Side-chain changes in a minibinder against a CarD family regulator

The starting design is an 81-residue minibinder, modelled against a CarD family transcriptional regulator from Oscillospiraceae.

Target sequence: MLKKGDVISYGTTGVCKVEGECEQTVKGQKKRYIVLKPVHQINSTLYVPVDNDELKTKFKPLLTGDEIEEIIKEMPEESSLWKESSSERAELYSQVLESGDRKRLAQLVRTLYLRQKHLIAKGRHLHSLDERFFKNAENLLFDEFSAVLGISQDEVFDFIETRLSKA

Starting design: GELEFRIRIKNPKAEVYLVTIVLPSGKEVELIVSLREEDDDDDDEGDVRVLDVTIDIEEDPEPFRATVEELTDEEVRRRRR

In silico complex, binder last:
Amino acid sequence: MLKKGDVISYGTTGVCKVEGECEQTVKGQKKRYIVLKPVHQINSTLYVPVDNDELKTKFKPLLTGDEIEEIIKEMPEESSLWKESSSERAELYSQVLESGDRKRLAQLVRTLYLRQKHLIAKGRHLHSLDERFFKNAENLLFDEFSAVLGISQDEVFDFIETRLSKA
Amino acid sequence: GELEFRIRIKNPKAEVYLVTIVLPSGKEVELIVSLREEDDDDDDEGDVRVLDVTIDIEEDPEPFRATVEELTDEEVRRRRR
């Protein structure tokens, strides 16, 4: 039951504001759509058909502040989710993105951050596959944390680090 | 088939827009669309105008995403070549 003004997570688009419903004409028939505005993409509007239950499964409420604290607490201290096979990593990345599991997404973001830090110390860098996922996943996660915590996206990293250093 | 939809633009700064439609397949369709006259029946608190978009597509369009970008007069001329 989405209402105008609600802020939700939608699939791989991420944080969206619900603008309401509208009617459009598709293949000569009038259909109703839920209108979403991705908060990171101001000029973009997503139209999701009201009468498609499968697409509605991609709507998720935003995390709560308590859920964010729990997620940070459970972030790995090492690259614990790292898999040596790039094909296994690609499969894991796809599964996590499609599931909308924010806890797993956060764990992967932290794993990749630590892996990148380790590689940089040796004068190396992540494989392009991992960099693409890391950038996308970090944006999704930080956008949601930013929206929930009321801080800017570029403040999210320090927020996380502060919480982790207090443990 | 044909997808027809309206995009409402609040306090528009340009008369002509580049509209990009992204379909579930990842296919992008670009259109240059001019604003229509105001819809005075809206009870909004600002100036709201409308882009009427029509595209003819053979694949399932749902869900679709629309992105709009303002165009300058020079950009409109260049793109219509």
């Amino acid at each position: 039951m989405l209402k105008k003004g609600d802020v939700i997570s939608y699939g791989t688009t991420g944080v969206c504001k619900v603008e309401g419903e509208c009617e459009q004409t598709v293949k000569g028939q009038k259909k109703r759509y839920i209108v979403l505005k991705p908060v990171h993409q101001i000029n973009s509007t997503l139209y999701v058909p009201v009468d498609n239950d499968e697409l509605k499964t991609k709507f998720k409420p935003l995390l709560t502040g308590d859920e964010i604290e729990e997620i940070i607490k459970e972030m790995p201290e090492e690259s614990s989710l790292w898999k040596e096979s790039s094909s296994e990593r690609a499969e894991l990345y796809s599964q996590v993105l499609e599931s909308g599991d924010r806890k797993r997404l956060a764990q992967l973001v932290r794993t990749l951050y630590l892996r990148q830090k380790h590689l940089i110390a040796k004068g190396r860098h992540l494989h392009s596959l991992d960099e693409r996922f890391f950038k996308n996943a970090e944006n999704l996660l930080f956008d949601e944390f930013s929206a929930v915590l009321g801080i800017s996206q570029d403040e999210v990293f320090d927020f996380i680090e502060t919480r982790l250093s207090k443990a | 088939g044909e997808l027809e939809f309206r995009i409402r633009i609040k306090n528009p700064k340009a008369e002509v827009y580049l509209v990009t439609i992204v379909l579930p397949s990842g296919k992008e369709v670009e259109l240059i669309v001019s604003l229509r006259e105001e819809d005075d029946d809206d009870d909004d608190e600002g100036d709201v105008r409308v882009l009427d978009v029509t595209i003819d597509i053979e694949e399932d369009p749902e869900p679709f995403r629309a992105t709009v970008e303002e165009l300058t007069d020079e950009e409109v001329r260049r793109r219509r070549r």

The binder pairs its strands with the target's. In its first strand, Glu2, Glu4 and Arg6 hydrogen-bond with the target's Lys27, Thr25 and Gln24, while Leu3 and Phe5 rest against Val26 and Gln24. In its fifth strand, Phe64, Ala66 and Val68 pair backbone to backbone with the target's Tyr47, Thr45 and Asn43. The preceding loop brings Glu62 and Pro63 to the interface. All structures and binding effects here are computed, and only experiments could confirm them. Substitutions always refer to the binder.

1. Swap in p.Glu62Gln and p.Arg65Gly, and the binder is predicted to end up far weaker than the start. Glu62 forms a salt bridge with target Lys31 and a hydrogen bond with Tyr33, and Arg65 lies against target Ser44. The variant has no reliable pose. Glutamine removes the charge and glycine may loosen the pairing strand, but their effects cannot be separated.

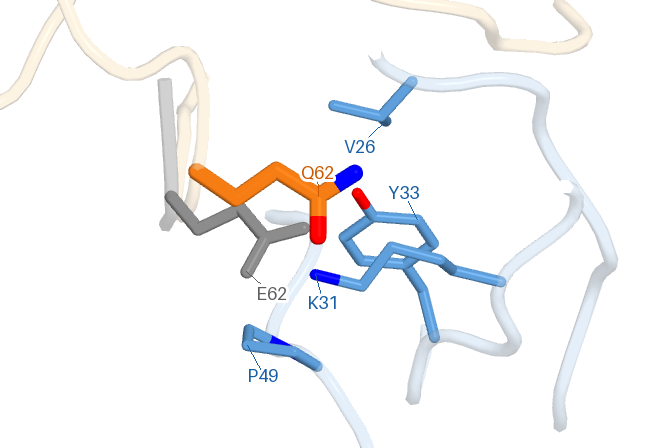
p.Glu62Gln, overlaid on the earlier pose, near target Val26, Lys31, Tyr33 and Pro49, with the old side chain gray, the new one orange and target residues blue. Dashes in these pictures mark polar contacts in a single prediction; a bond that most other predictions lack is treated as absent in the text.

2. Under p.Glu4Thr and p.Pro61Met, the modelled interaction is essentially unaffected. Thr4 gives up glutamate's packing against target Thr25 but keeps the backbone hydrogen bond, which may be what matters here. In the loop, Pro61 only grazes target Val26, and methionine finds no lasting contact. The start remains the best design so far.

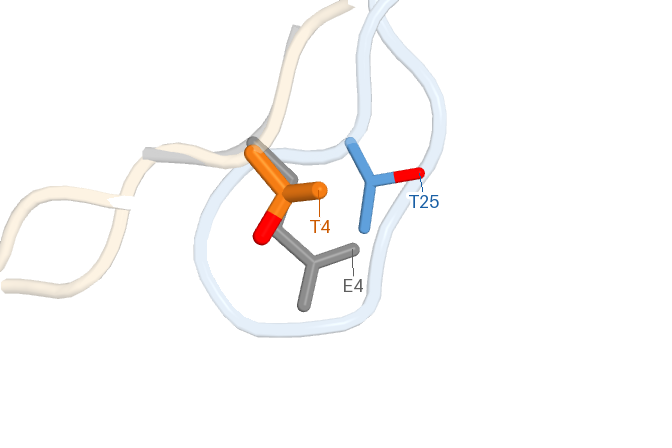
p.Glu4Thr beside target Thr25.

3. Bearing p.Glu4Met and p.Arg6Asn, the binder is expected to bind with about unchanged strength. Met4 also preserves the backbone pairing with target Thr25. Asn6 loses arginine's hydrogen bond to target Gln24 and only brushes that residue and Tyr47, so the bond appears dispensable. Neither substitution is kept.

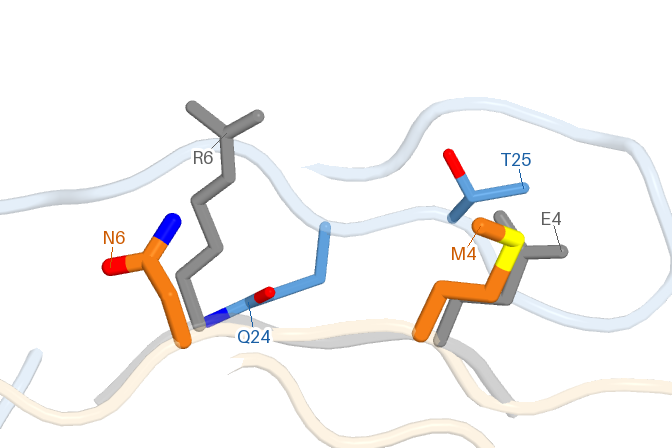
p.Glu4Met and p.Arg6Asn with target Gln24 and Thr25.

4. With p.Gly1Gln and p.Phe5Leu, predicted binding is probably indistinguishable from the best design so far. Gln1 settles against target Lys27, which glycine hardly reaches. Leu5 lies against target Gln24 as phenylalanine does, suggesting that an aromatic ring is unnecessary there. The starting sequence stays in place.

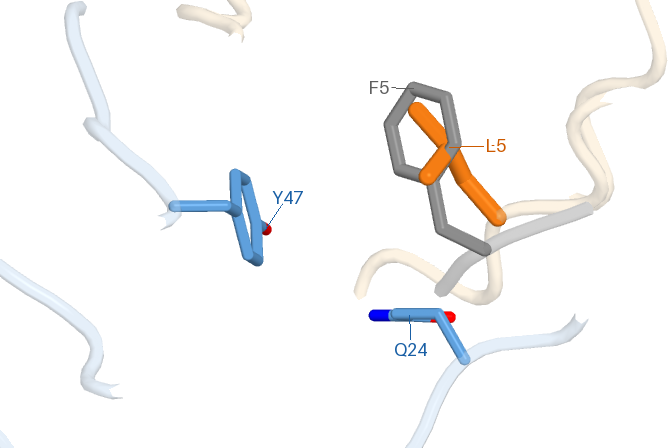
p.Phe5Leu near target Gln24 and Tyr47.

5. Together, p.Pro63Ala and p.Phe64Ile are a gain for predicted binding. Pro63 packs against target Val48 and Leu55, whereas alanine touches that patch only lightly. Ile64 keeps the backbone bond to target Tyr47 but loses the ring's packing on Tyr33 and Tyr47. Binder Glu62 also loses its bonds to Lys31 and Tyr33.

In exchange, binder Phe5, Arg65 and Thr67 gain packing against target Tyr47, Leu46 and Ser44, respectively. Isoleucine favors strands, so the pair may let the paired strands seat better. Both substitutions are carried forward.

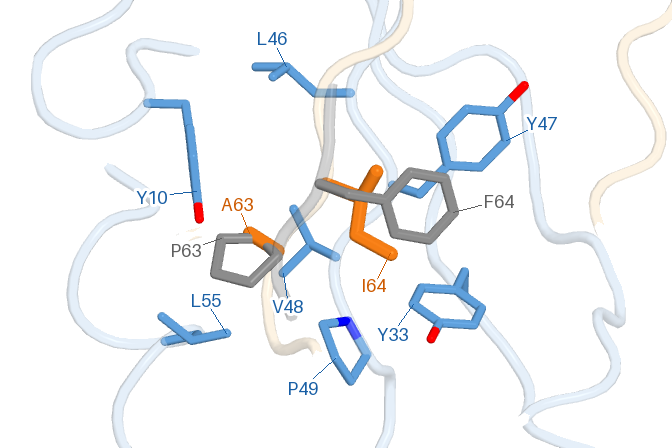
p.Pro63Ala and p.Phe64Ile among target Tyr10, Tyr33, Leu46, Tyr47, Val48, Pro49 and Leu55.

6. For p.Leu3Phe and p.Val68His, the computed result is a setback. Phe3 still meets target Val26, and His68 adds packing and another hydrogen bond to the existing pairing with target Asn43. Elsewhere, however, binder Phe5 loses its packing on Tyr47, and Pro61 its packing on Val26. The larger side chains may shift the fit enough to outweigh the local additions, and both are dropped.

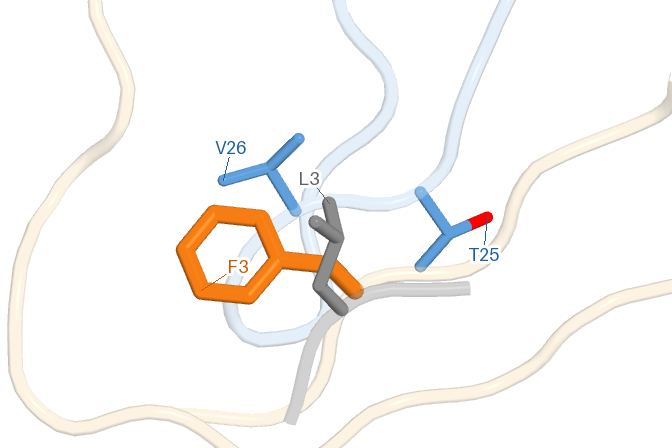
p.Leu3Phe beside target Thr25 and Val26.

7. Swap in p.Gly1Asp and p.Ala66Asn, and the model gives a much weaker binder. Gly1 has only a glancing contact with target Lys27, while Ala66 pairs with target Thr45 in the middle of the fifth strand. No dependable pose emerges. Asparagine is a poor strand former and may disturb that pairing, though the new terminal charge could also be responsible.

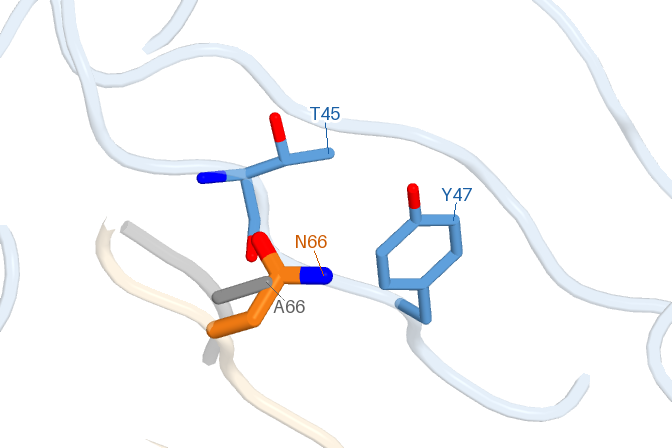
p.Ala66Asn near target Thr45 and Tyr47.

8. Under p.Leu3His and p.Glu4Val, the modelled interaction is strongly disfavored. Leu3 and Glu4 lie against target Val26 and Thr25, and the variant cannot be placed with confidence. Position 4 accepts the similarly shaped threonine, so suspicion falls more on histidine, a polar ring facing a nonpolar valine. That remains an inference.

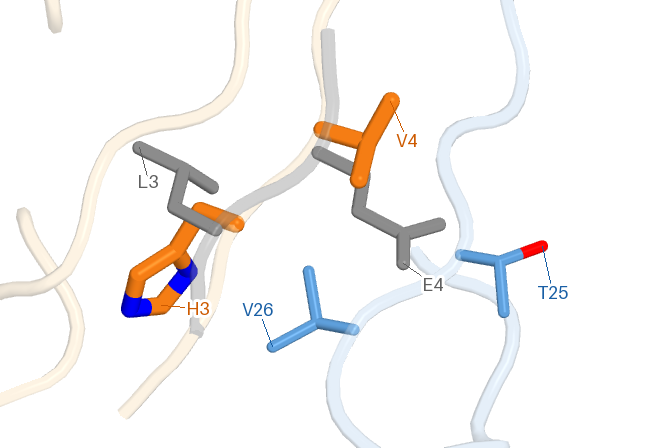
p.Glu4Val and p.Leu3His with target Thr25 and Val26.

9. Bearing p.Glu4Arg and p.Asp40Gly, the binder is predicted to bind about as strongly as the best design so far. Despite the charge reversal, Arg4 holds the backbone bond to target Thr25, losing only the packing. Loop position 40 has no steady target contact with either residue. Binder Thr67 trades packing on target Ser44 for a hydrogen bond to it and packing on Asn43. The pair is not adopted.

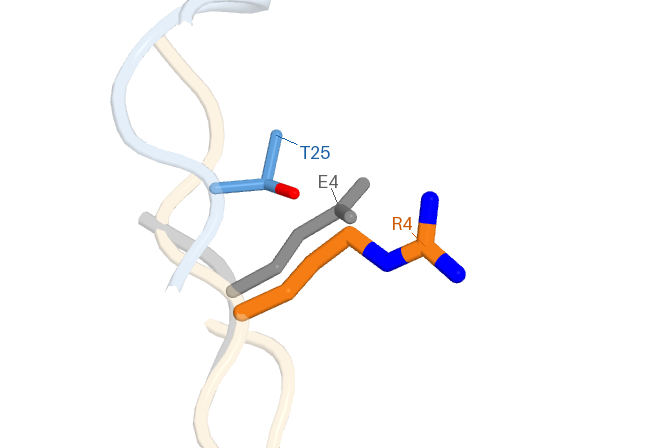
p.Glu4Arg beside target Thr25.

10. With p.Asp60Ser and p.Ala63Gly, the expectation is far looser binding. Asp60 forms a salt bridge with target Lys27, and Ala63 sits lightly against target Tyr10, Tyr47, Val48, Pro49 and Leu55. The variant yields no trustworthy pose. Losing both the charge and the methyl group may leave this loop poorly anchored and too flexible.

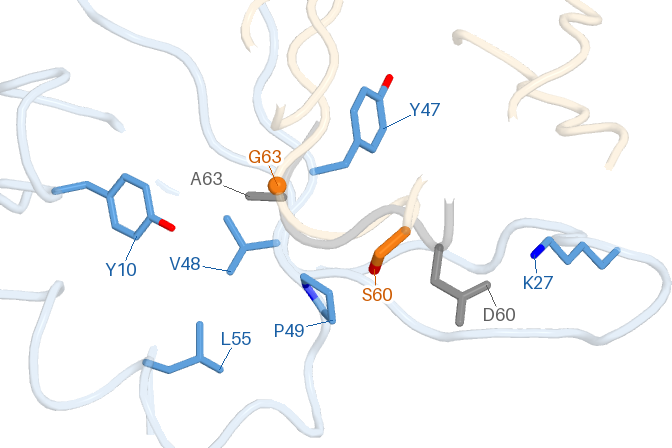
p.Ala63Gly and p.Asp60Ser with target Tyr10, Lys27, Tyr47, Val48, Pro49 and Leu55.

11. The pair p.Phe5Ile and p.Ala66Leu is a large loss for computed binding. Phe5 packs against target Gln24 and Tyr47, Ala66 pairs with target Thr45, and the variant's placement is uncertain. Isoleucine branches close to the backbone and may fit less well than phenylalanine or leucine. Leu66 might instead be the awkward shape; the contacts do not settle it.

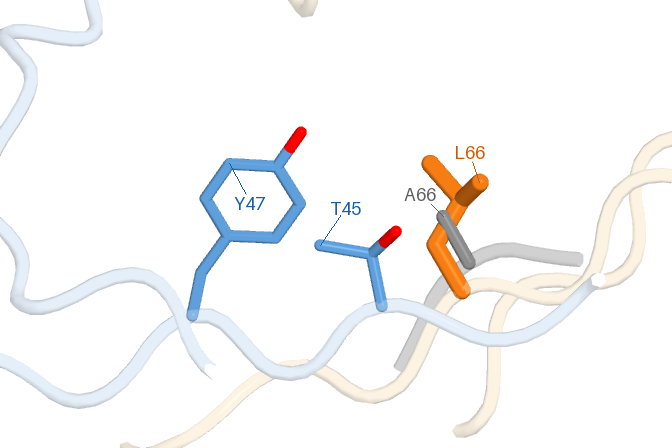
p.Ala66Leu near target Thr45 and Tyr47.

12. For p.Gly1Asp and p.Ala63Arg, the prediction is a major setback, again without a credible pose. Arginine puts a long, charged side chain where alanine fits beside the largely nonpolar patch of target Val48, Pro49 and Leu55, so crowding is plausible. Yet Asp1, replacing the glycine near target Lys27, also appears in design 7 and could contribute to both results.

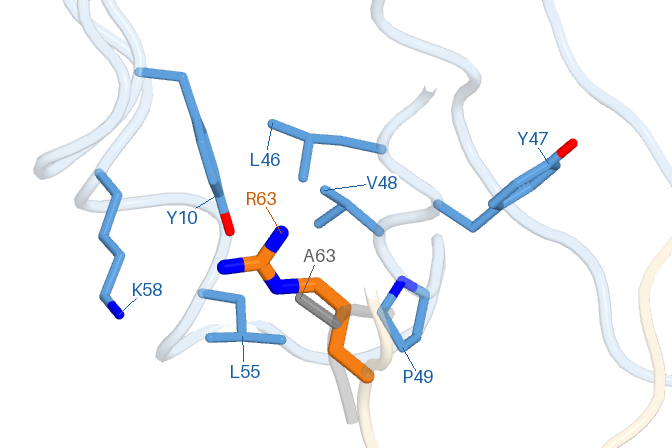
p.Ala63Arg, overlaid on the earlier pose, among target Tyr10, Leu46, Tyr47, Val48, Pro49, Leu55 and Lys58.

13. Swap in p.Phe5Met and p.Val22Thr, and the binder ends up stronger in the prediction. Met5 retains the packing against target Gln24 and Tyr47, and its flexible chain may adapt better than a ring. Position 22, in the second strand, has no steady target contact before or after. Binder Thr67 switches from packing on target Ser44 to hydrogen-bonding with it, and Leu3 loses its packing on Val26. The contacts do not clearly explain the gain. This becomes the best design so far.

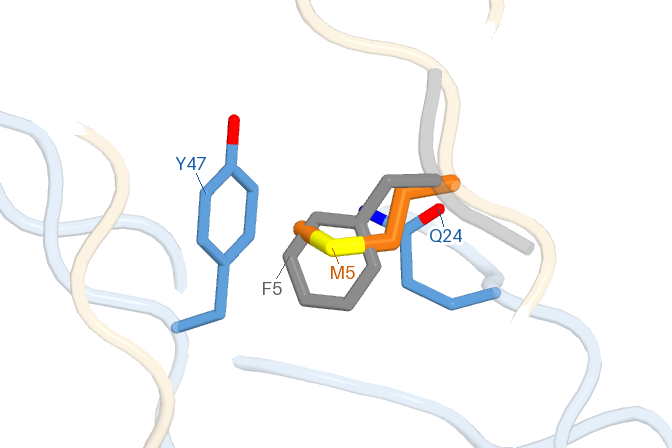
p.Phe5Met with target Gln24 and Tyr47.

14. Under p.Glu62Gly and p.Arg65Leu, the computed interaction is favored. Glu62 by now only skims the surface around target Tyr33 and Pro49, as does glycine, so little is sacrificed. Leu65 takes over arginine's packing against target Leu46, plausibly a better match for a nonpolar partner. Binder Asp60 gains a salt bridge with target Lys31, perhaps through a more flexible loop, while Pro61 loses its packing on Val26. Both substitutions are carried forward.

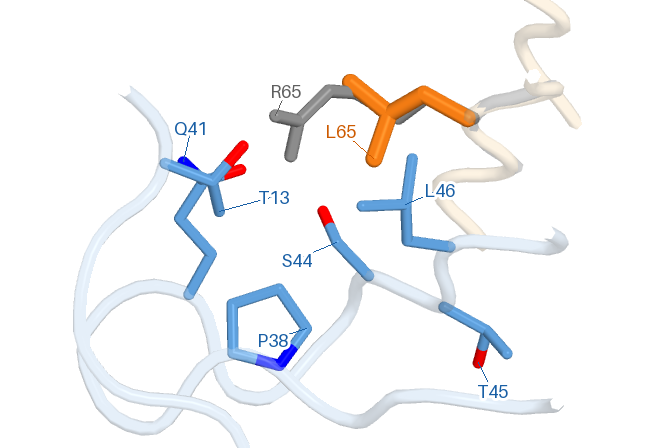
p.Arg65Leu near target Thr13, Pro38, Gln41, Ser44, Thr45 and Leu46.

15. Bearing p.Glu4Met and p.Asp60Val, the binder is expected to hold the target with much the same strength. Met4 preserves both pairing and packing with target Thr25. Val60 exchanges the salt bridges to target Lys27 and Lys31 for packing against Val26 and Lys31. Nonpolar contact may compensate for the lost charge, something the serine of design 10 is less able to offer. Neither change is retained.

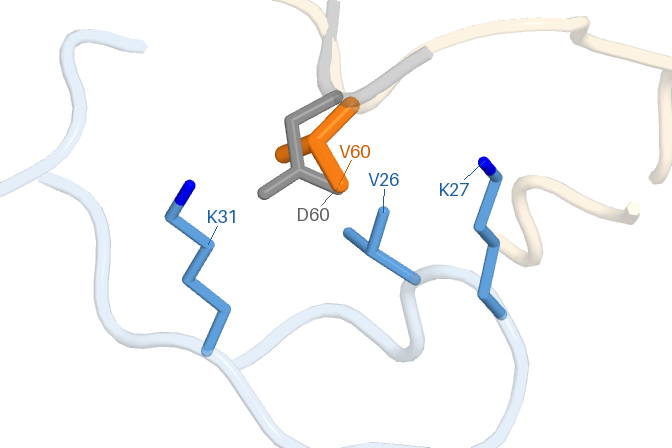
p.Asp60Val with target Val26, Lys27 and Lys31.

16. With p.Met5Leu and p.Ala66Phe, modelled binding is probably no different from the best design so far. Leu5 keeps the contacts with target Gln24 and Tyr47. Phe66 maintains the backbone bond to target Thr45 and adds packing on Thr45 and Tyr47, while binder Thr67 reverts from hydrogen-bonding to packing against Ser44. Since this ring fits, bulk alone at position 66 is unlikely to explain designs 7 and 11. The pair is set aside.

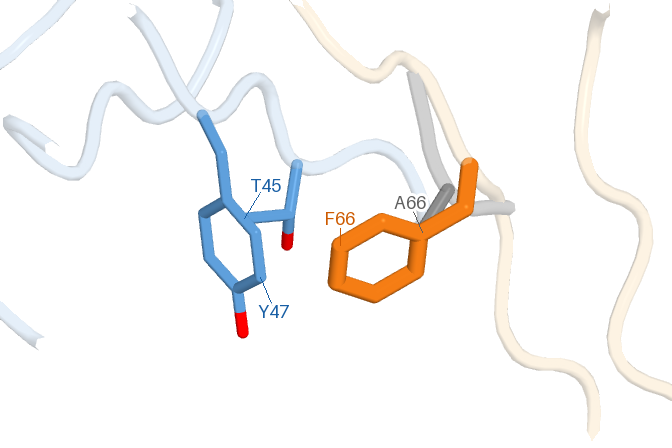
p.Ala66Phe beside target Thr45 and Tyr47.

Design 14 is the best overall, with a confidently modelled interface and far better predicted binding than the start. It carries p.Phe5Met, p.Val22Thr, p.Glu62Gly, p.Pro63Ala, p.Phe64Ile and p.Arg65Leu.

Final design: GELEMRIRIKNPKAEVYLVTITLPSGKEVELIVSLREEDDDDDDEGDVRVLDVTIDIEEDPGAILATVEELTDEEVRRRRR

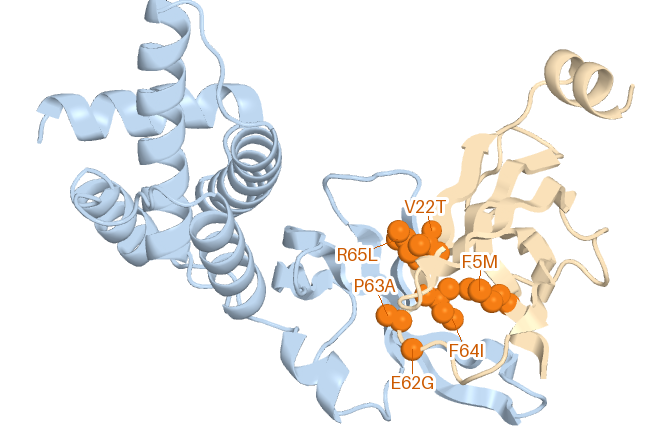
The whole final complex, with the target pale blue, the binder pale orange and side chains that differ from the start as orange spheres.

The predictions favor a binder that preserves strand pairing on both sides: positions 2, 4 and 6 along target Gln24 to Lys27, and positions 64, 66 and 68 along target Asn43 to Tyr47. Methionine or leucine suits position 5, against Gln24 and Tyr47. The favored loop and strand combine glycine at 62, a small alanine at 63, isoleucine at 64, where it ultimately packs on both Tyr33 and Tyr47, and nonpolar leucine at 65 against Leu46. Position 4 tolerates varied side chains, position 60 accepts aspartate or valine near the target's lysines, and position 66 accepts alanine or phenylalanine.

The predictions argue against aspartate at 1, rings at 3, isoleucine at 5, serine at 60, glycine or arginine at 63, glycine at 65, and asparagine or leucine at 66. Each appears only alongside another substitution, so these are cautions about combinations more than verdicts on single residues.